The target is a SnoaL-like polyketide cyclase from Bacteroidota.

Target sequence: MRTTRQVLEDHLEKSKSGTVDEDLRLNFAENVVMLTTFGVFRGHEGMKHLAKLLREQLPEMTLTYEDFQVEGKVGFLEWSADSGNTKVKDGADSYVVRNGLIVAQTIHYTVQKKDQLRSDSLFVLIDCN

Starting nanobody (VHH) binder, numbered sequentially along the chain: EVQLLESGGGEVQPGGSLRLSCAASGFRNGLFYLSWYRQAPGKQREWVSTIFFESGTKYAESVKGRFTISRDNAKNTLYLQMSSLRAEDTAVYYCAKADGVTWNGGFPYFSWGQGTLVTVKP

Predicted complex (target, then binder):
């Protein structure tokens, strides 16, 4: 059975490759719960929805894993992302791994537009929650 | 700044062994790929081996079974254990670090070492 670190490292490698179905099958419990700044999502379908949302917010992004820590069954990741007109500087995830699978995750990030003249107040409020 | 410093190169006879080291500094405790590349005189730089953090090792077919990549996170050091060396392994060996990826899975290498020479003599 894989360690917590092995599960999370595999997830992070597969997430950047765009192979969502394989990542979900290998690394996520079917009843995983995700607590995010965009709401609560559940299961593999919830993960697919979040992956689609992120891709729409940050098309063709460069993703950087800034810090990664694992203690016992818990993981913590700081990340940033840069895309053409948008960026994330405050990405932060935590994970709970049980029996070789991610059973819970928290996700925080704020999408910032690089062109401040095009930033709508409504979009800023929605993006920040 | 990120600094990568290779060592352990030298001259060896065919069939011999060497262990290369790459001391890394100047970066946070993030996820990254560490790789070995090599460049023989007059040839393009070629990929040798990659490790993702503590796992996920991969090797070029030409070195599989003879070379082993590893890392020591406490010392922040990357290793390449080379055995059964051949004349065609003669090259300058470089370590490289990538800590970002594109959405499509490629990564920009942004840090390279200065290289260490390995010479396998007939």
């Amino acid at each position: 059975m894989r360690t917590t670190r092995q599960v999370l490292e595999d997830h992070l490698e597969k997430s950047k490759s765009g192979t969502v179905d394989e990542d979900l099958r290998l690394n996520f419990a079917e009843n995983v719960v995700m607590l995010t700044t965009f709401g609560v999502f559940r299961g593999h379908e919830g993960m697919k929805h979040l992956a689609k949302l992120l891709r729409e917010q940050l098309p063709e992004m460069t993703l950087t894993y800034e810090d990664f820590q694992v203690e016992g069954k818990v993981g913590f990741l700081e990340w940033s992302a840069d895309s053409g007109n948008t960026k994330v500087k405050d990405g932060a995830d935590s994970y709970v791994v049980r029996n070789g699978l991610i059973v819970a995750q928290t996700i925080h990030y704020t999408v910032q537009k690089k062109d401040q003249l095009r930033s709508d107040s409504l979009f800023v409020l929605i993006d920040c929650n | 700044e990120v600094q990568l410093l290779e060592s352990g190169g030298g001259e060896v006879q065919p069939g011999g062994s060497l262990r290369l080291s790459c001391a890394a500094s100047g970066f946070r405790n993030g996820l990254f790929y560490l790789s070995w590349y090599r460049q023989a005189p007059g040839k393009q730089r070629e990929w040798v081996s990659t490790i993702f953090f503590e796992s996920g090792t991969k090797y070029a077919e030409s070195v599989k079974g003879r070379f082993t990549i590893s890392r020591d996170n406490a010392k922040n050091t990357l290793y390449l254990q080379m055995s059964s060396l051949r004349a065609e392994d003669t090259a300058v060996y470089y370590c490289a670090k990538a800590d970002g990826v594109t959405w499509n899975g490629g990564f920009p290498y942004f840090s390279w070492g200065q290289g260490t020479l390995v010479t396998v003599k007939p």

All structures and outcomes here are computed predictions, not experimental measurements.

## Variant 1: Asn29Gly, Leu31Val, Phe52Gly

Asn29Gly and Leu31Val in CDR1, with Phe52Gly in CDR2, leave the binder's predicted hold looser than that of the starting design, which remains the reference (the best design so far). Neither is placed reliably on the target, so contacts cannot explain the difference.

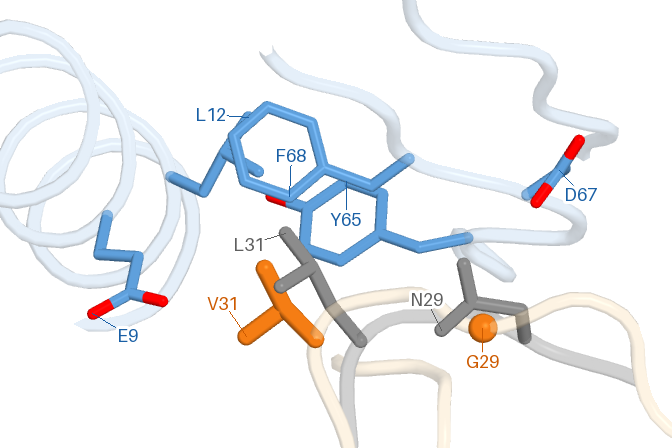
Leu31Val and Asn29Gly are shown with target Glu9, Leu12, Tyr65, Asp67 and Phe68 (old side chains gray, new ones orange, target residues blue). Here and below, any dashes link polar atoms that lie close in one sampled model; the description keeps to bonds found in a majority of the models.

## Variant 2: Tyr33Gln, Phe53Trp, Ser55Arg

For Tyr33Gln in CDR1 with Phe53Trp and Ser55Arg in CDR2, the prediction is poorer binding. The binding mode is again uncertain, and no single mutation can be blamed. None is kept.

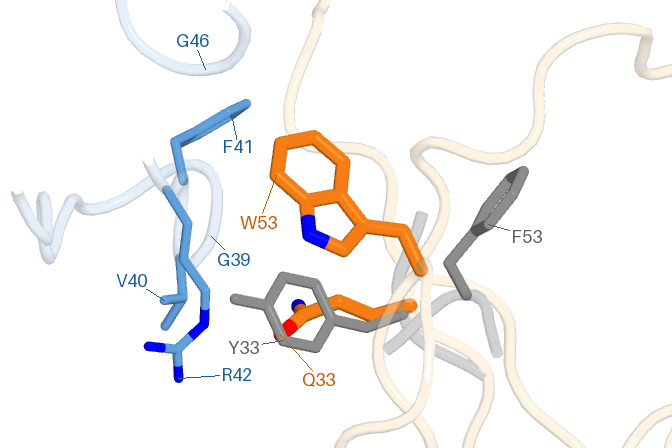
Phe53Trp and Tyr33Gln are shown with target Val40, Phe41 and Arg42, the old binder overlaid on the new pose.

## Variant 3: Gly56Ile

Applied to the reference, Gly56Ile in CDR2 is predicted to favor binding. The binder now adopts a well-defined position, with Ile56 against the target's helical Glu9, Asp10 and Glu13. A branched side chain supplies packing surface that glycine lacks and may also stiffen the loop. This variant becomes the reference.

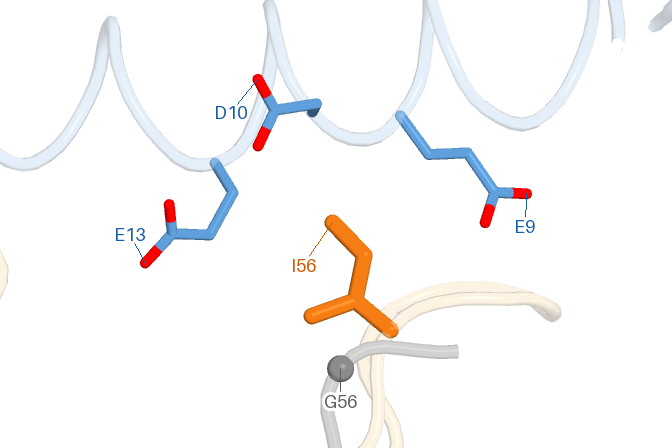
Gly56Ile is shown with target Glu9, Asp10 and Glu13.

## Variant 4: Ser55Thr

With Ser55Thr in CDR2, the binder is expected to bind more strongly. Serine hydrogen-bonds to target Glu9 through both backbone and side chain. Threonine keeps these bonds and also rests against target Arg5, Gln6 and Glu9, so its extra methyl group probably improves the fit along the helix. The mutation is carried forward.

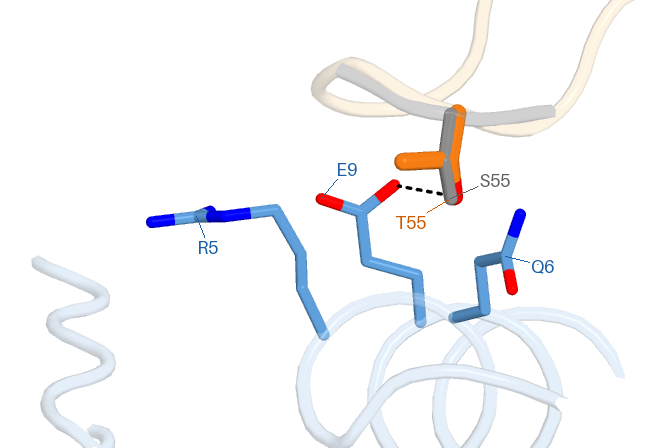
Ser55Thr is shown with target Arg5, Gln6 and Glu9.

## Variant 5: Glu54Ser

Glu54Ser in CDR2 leaves the modelled hold on the target far looser. Glutamate lies against target Arg5 and forms a salt bridge with it, although it also sits near the like charge of target Glu9. Serine keeps the backbone hydrogen bond to Glu9 and adds one from its side chain, but loses Arg5. That loss apparently outweighs any relief from repulsion, and Glu54 stays.

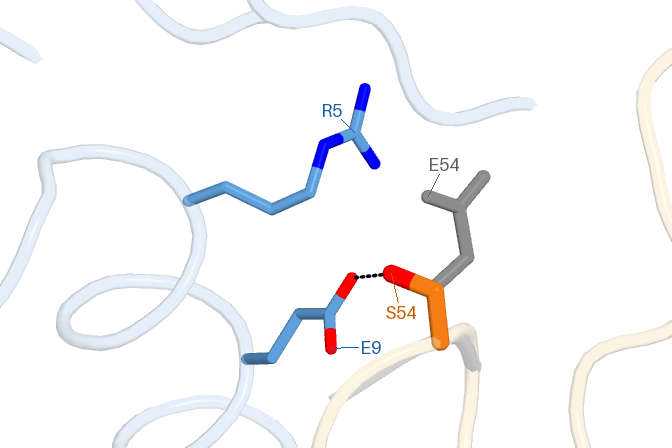
Glu54Ser is shown with target Arg5 and Glu9.

## Variant 6: Thr102Lys

The computed result of Thr102Lys in CDR3 is improved binding. Both side chains only graze target Lys16, Met61 and Thr62, so the benefit may be indirect. Binder Phe32 gains contact with target Thr64, and binder Phe52 with target Lys16. Binder Trp103 shifts its hydrogen bond from the backbone of target Leu58 to that of Ser15 and loses its packing against Glu60. Lys102 joins the reference.

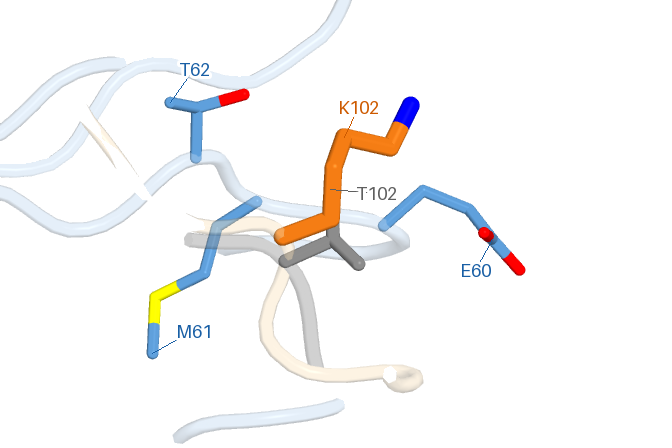
Thr102Lys is shown with target Glu60, Met61 and Thr62.

## Variant 7: Asn104His

Asn104His in CDR3 is roughly neutral for predicted binding. Asparagine has no persistent target contact, whereas histidine meets target Gly18 and makes a main-chain hydrogen bond with Lys16. Binder Lys102 also bonds to the backbone of target Glu60, while binder Asn29 loses target Glu66. The added contacts bring no clear net benefit, and the reference is unchanged.

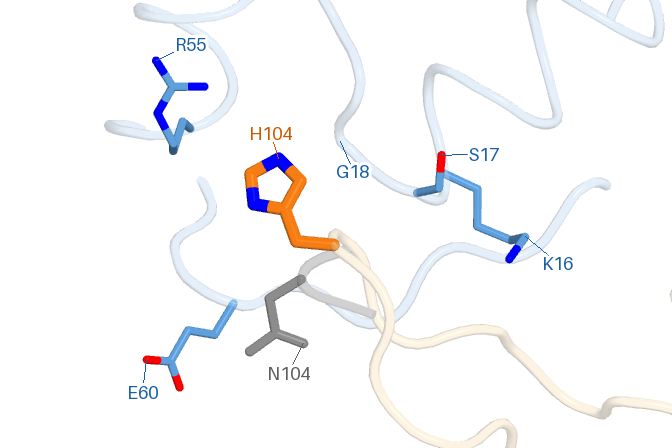
Asn104His is shown with target Lys16, Ser17, Gly18, Arg55 and Glu60.

## Variant 8: Phe53Tyr

Carrying Phe53Tyr in CDR2, the binder is predicted to bind far less strongly. Phenylalanine nestles between the target's helix (Glu9, Leu12) and strand (Tyr65, Phe68), and tyrosine retains only Glu9 and Phe68. This largely nonpolar site probably accommodates a hydroxyl poorly. Binder Asn29 and Val101 also lose packing on the strand, suggesting a wider disturbance. Phe53 is retained.

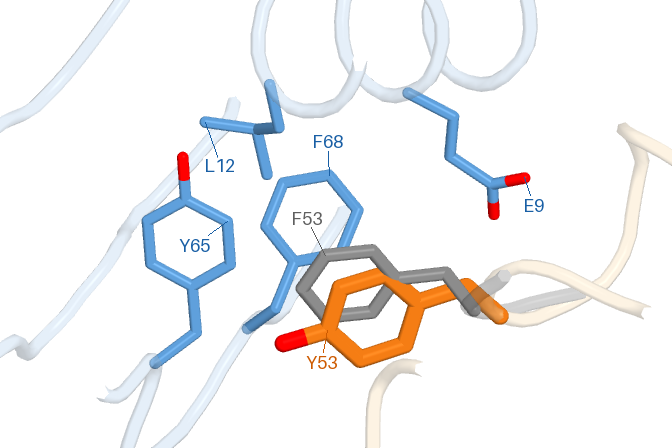
Phe53Tyr is shown with target Glu9, Leu12, Tyr65 and Phe68.

## Variant 9: Glu54Ser

Glu54Ser, now made in the reference containing Lys102, loosens the predicted hold. Serine again trades the salt bridge and packing with target Arg5 for a hydrogen bond to Glu9, and binder Asn29 parts from target Glu66. A loss in both backgrounds supports the importance of the Arg5 pairing, and the mutation is dropped.

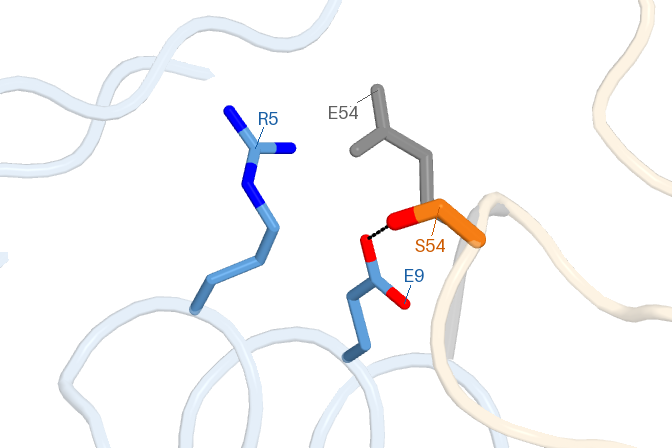
Glu54Ser is shown beside target Arg5 and Glu9.

## Variant 10: Phe52Glu, Phe107Leu, Pro108Val

For Phe52Glu in CDR2 with Phe107Leu and Pro108Val in CDR3, the prediction is improved binding. The direct contacts do not readily explain this. Phe52 lies against target Leu12, Glu13, Lys16 and Tyr65, whereas Glu52 gives up that packing and brings a like charge near Glu13. Binder position 107 has no lasting contact before or after, and Val108 adds only a light touch on target Thr62.

Elsewhere, binder Asn29 gains a hydrogen bond to the backbone of target Tyr65, and binder Phe32 moves from target Thr64 to Glu66 and Asp67. Binder Tyr33 and Ile56 lose target Lys16 and Glu13, respectively. Better seating of CDR1 on the strand may contribute, but no single mutation can be credited. All three enter the reference.

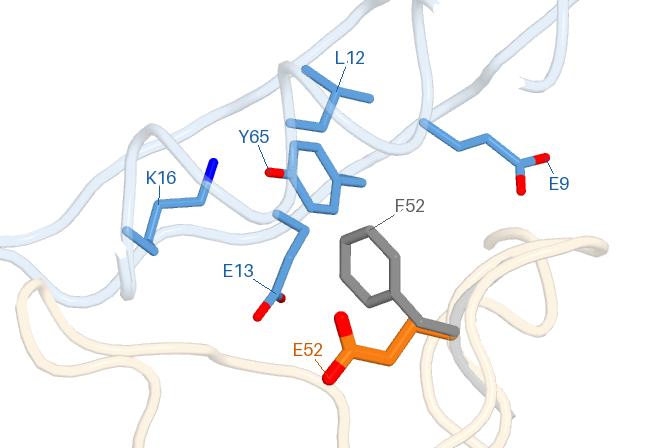
Phe52Glu is shown with target Glu9, Leu12, Glu13, Lys16 and Tyr65.

## Variant 11: Lys58Asp

Applied to the reference, Lys58Asp in CDR2 strongly disfavors modelled binding. Lysine lies along target Glu13 and forms a salt bridge with it, while aspartate makes no stable contact. A new salt bridge between binder Glu52 and target Lys16 seems unable to compensate. Lys58 stays.

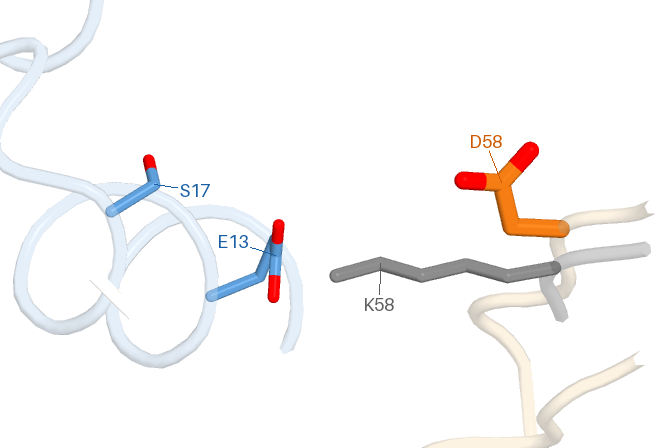
Lys58Asp is shown with target Glu13 and Ser17.

## Variant 12: Lys58Glu

With Lys58Glu, the binder is expected to bind much less strongly. The longer acid comes close to target Glu13, presumably replacing the lysine's attraction with repulsion. Binder Phe32, Ile56 and Trp103 gain contacts without making up the loss, and the reference stands.

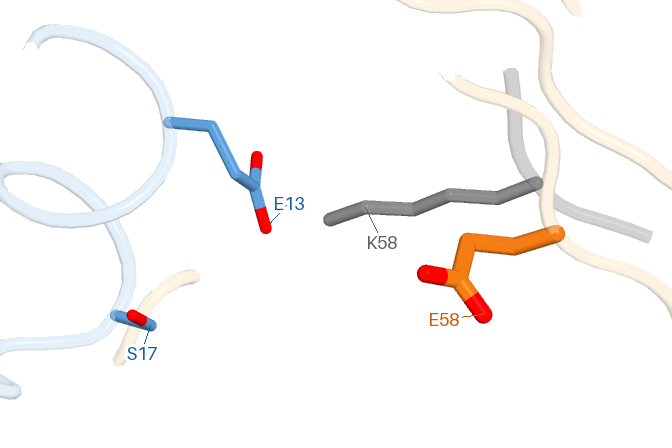
Lys58Glu is shown with target Glu13 and Ser17.

## Variant 13: Trp103Tyr

Trp103Tyr in CDR3 leaves the computed hold looser. Tryptophan spans the target's helical Leu54 and Arg55 and its loop residues Glu60 and Met61, and hydrogen-bonds to the backbone of target Leu58. Tyrosine keeps Glu60 and makes a main-chain bond with Met61, but its smaller ring seems unable to cover the same surface. Binder Val101 and Tyr109 also lose packing on the strand. Trp103 is retained.

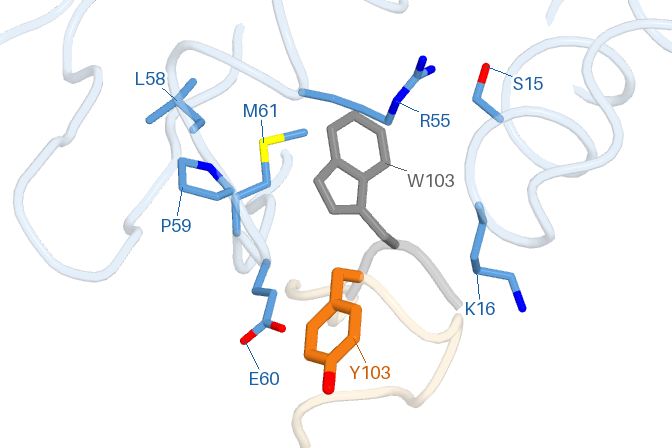
Trp103Tyr is shown with target residues including Arg55, Leu58, Glu60 and Met61.

## Variant 14: Gly105Asp

The predicted result of Gly105Asp in CDR3 is poorer binding. Glycine brushes target Lys16 and Ser17, but aspartate finds no consistent partner, and binder Trp103 loses its hydrogen bond to target Leu58. Glycine may permit a loop shape that positions the tryptophan. The mutation is not kept.

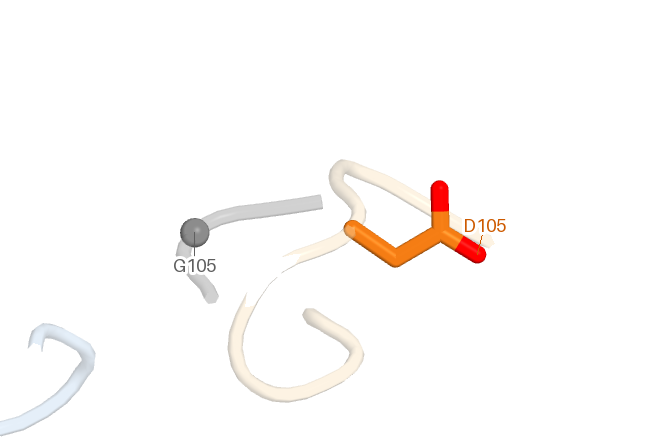
Gly105Asp is shown with the old binder overlaid on the new pose and no target residue near enough to draw.

## Variant 15: Lys58Tyr

Lys58Tyr is predicted to disfavor binding strongly. Tyrosine hydrogen-bonds to target Glu13 in place of the lysine's salt bridge and packing, and new bonds from binder Glu52 and Trp103 do not offset the change. Since this neutral residue and both acids all fare much worse, the positive charge is probably what matters. Lys58 remains.

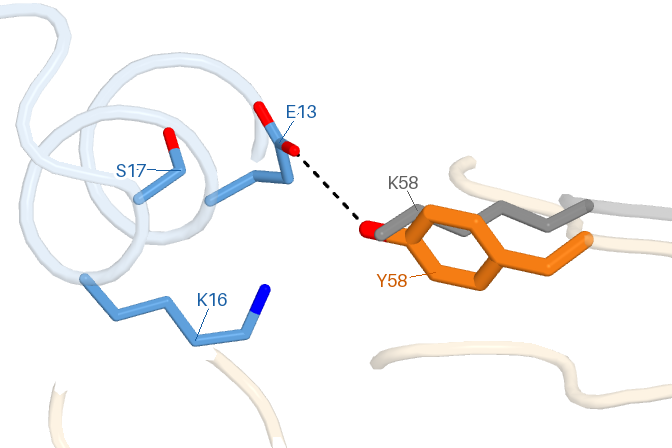
Lys58Tyr is shown with target Glu13, Lys16 and Ser17.

## Final design and target preferences

The best design overall is variant 10, which carries Phe52Glu, Ser55Thr, Gly56Ile, Thr102Lys, Phe107Leu and Pro108Val. Its predicted binding is far better than that of the start, and its interface is modelled with confidence.

Final sequence: EVQLLESGGGEVQPGGSLRLSCAASGFRNGLFYLSWYRQAPGKQREWVSTIEFETITKYAESVKGRFTISRDNAKNTLYLQMSSLRAEDTAVYYCAKADGVKWNGGLVYFSWGQGTLVTVKP

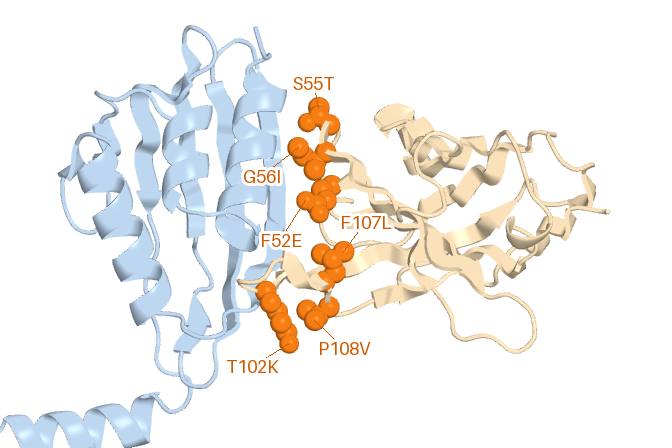
The final complex is shown with the target pale blue, the binder pale orange and side chains that differ from the start as orange spheres.

The predictions favor a CDR2 that complements the charges on the target helix, with an acid at binder position 54 for target Arg5 and a lysine at 58 for target Glu13. Between these, they favor phenylalanine at 53 for the nonpolar site by target Leu12, Tyr65 and Phe68, threonine at 55 for both hydrogen bonding and packing, and isoleucine over glycine at 56.

In CDR3, they favor the broad ring of Trp103, glycine at 105 and, for less clear reasons, lysine at 102. Binder Asn29, Phe32, Tyr33, Asp99, Val101 and Tyr109 line the target strand from Thr62 to Asp67, although no variant isolates their roles. Binder Glu52, Leu107 and Val108 are supported only as a set.

The changes to avoid, by these predictions, are breaking the salt bridge at binder position 54 or 58, adding a hydroxyl at 53, shrinking the ring at 103 and placing aspartate at 105. At both salt bridges, a neutral hydrogen bond is a poor substitute in the models.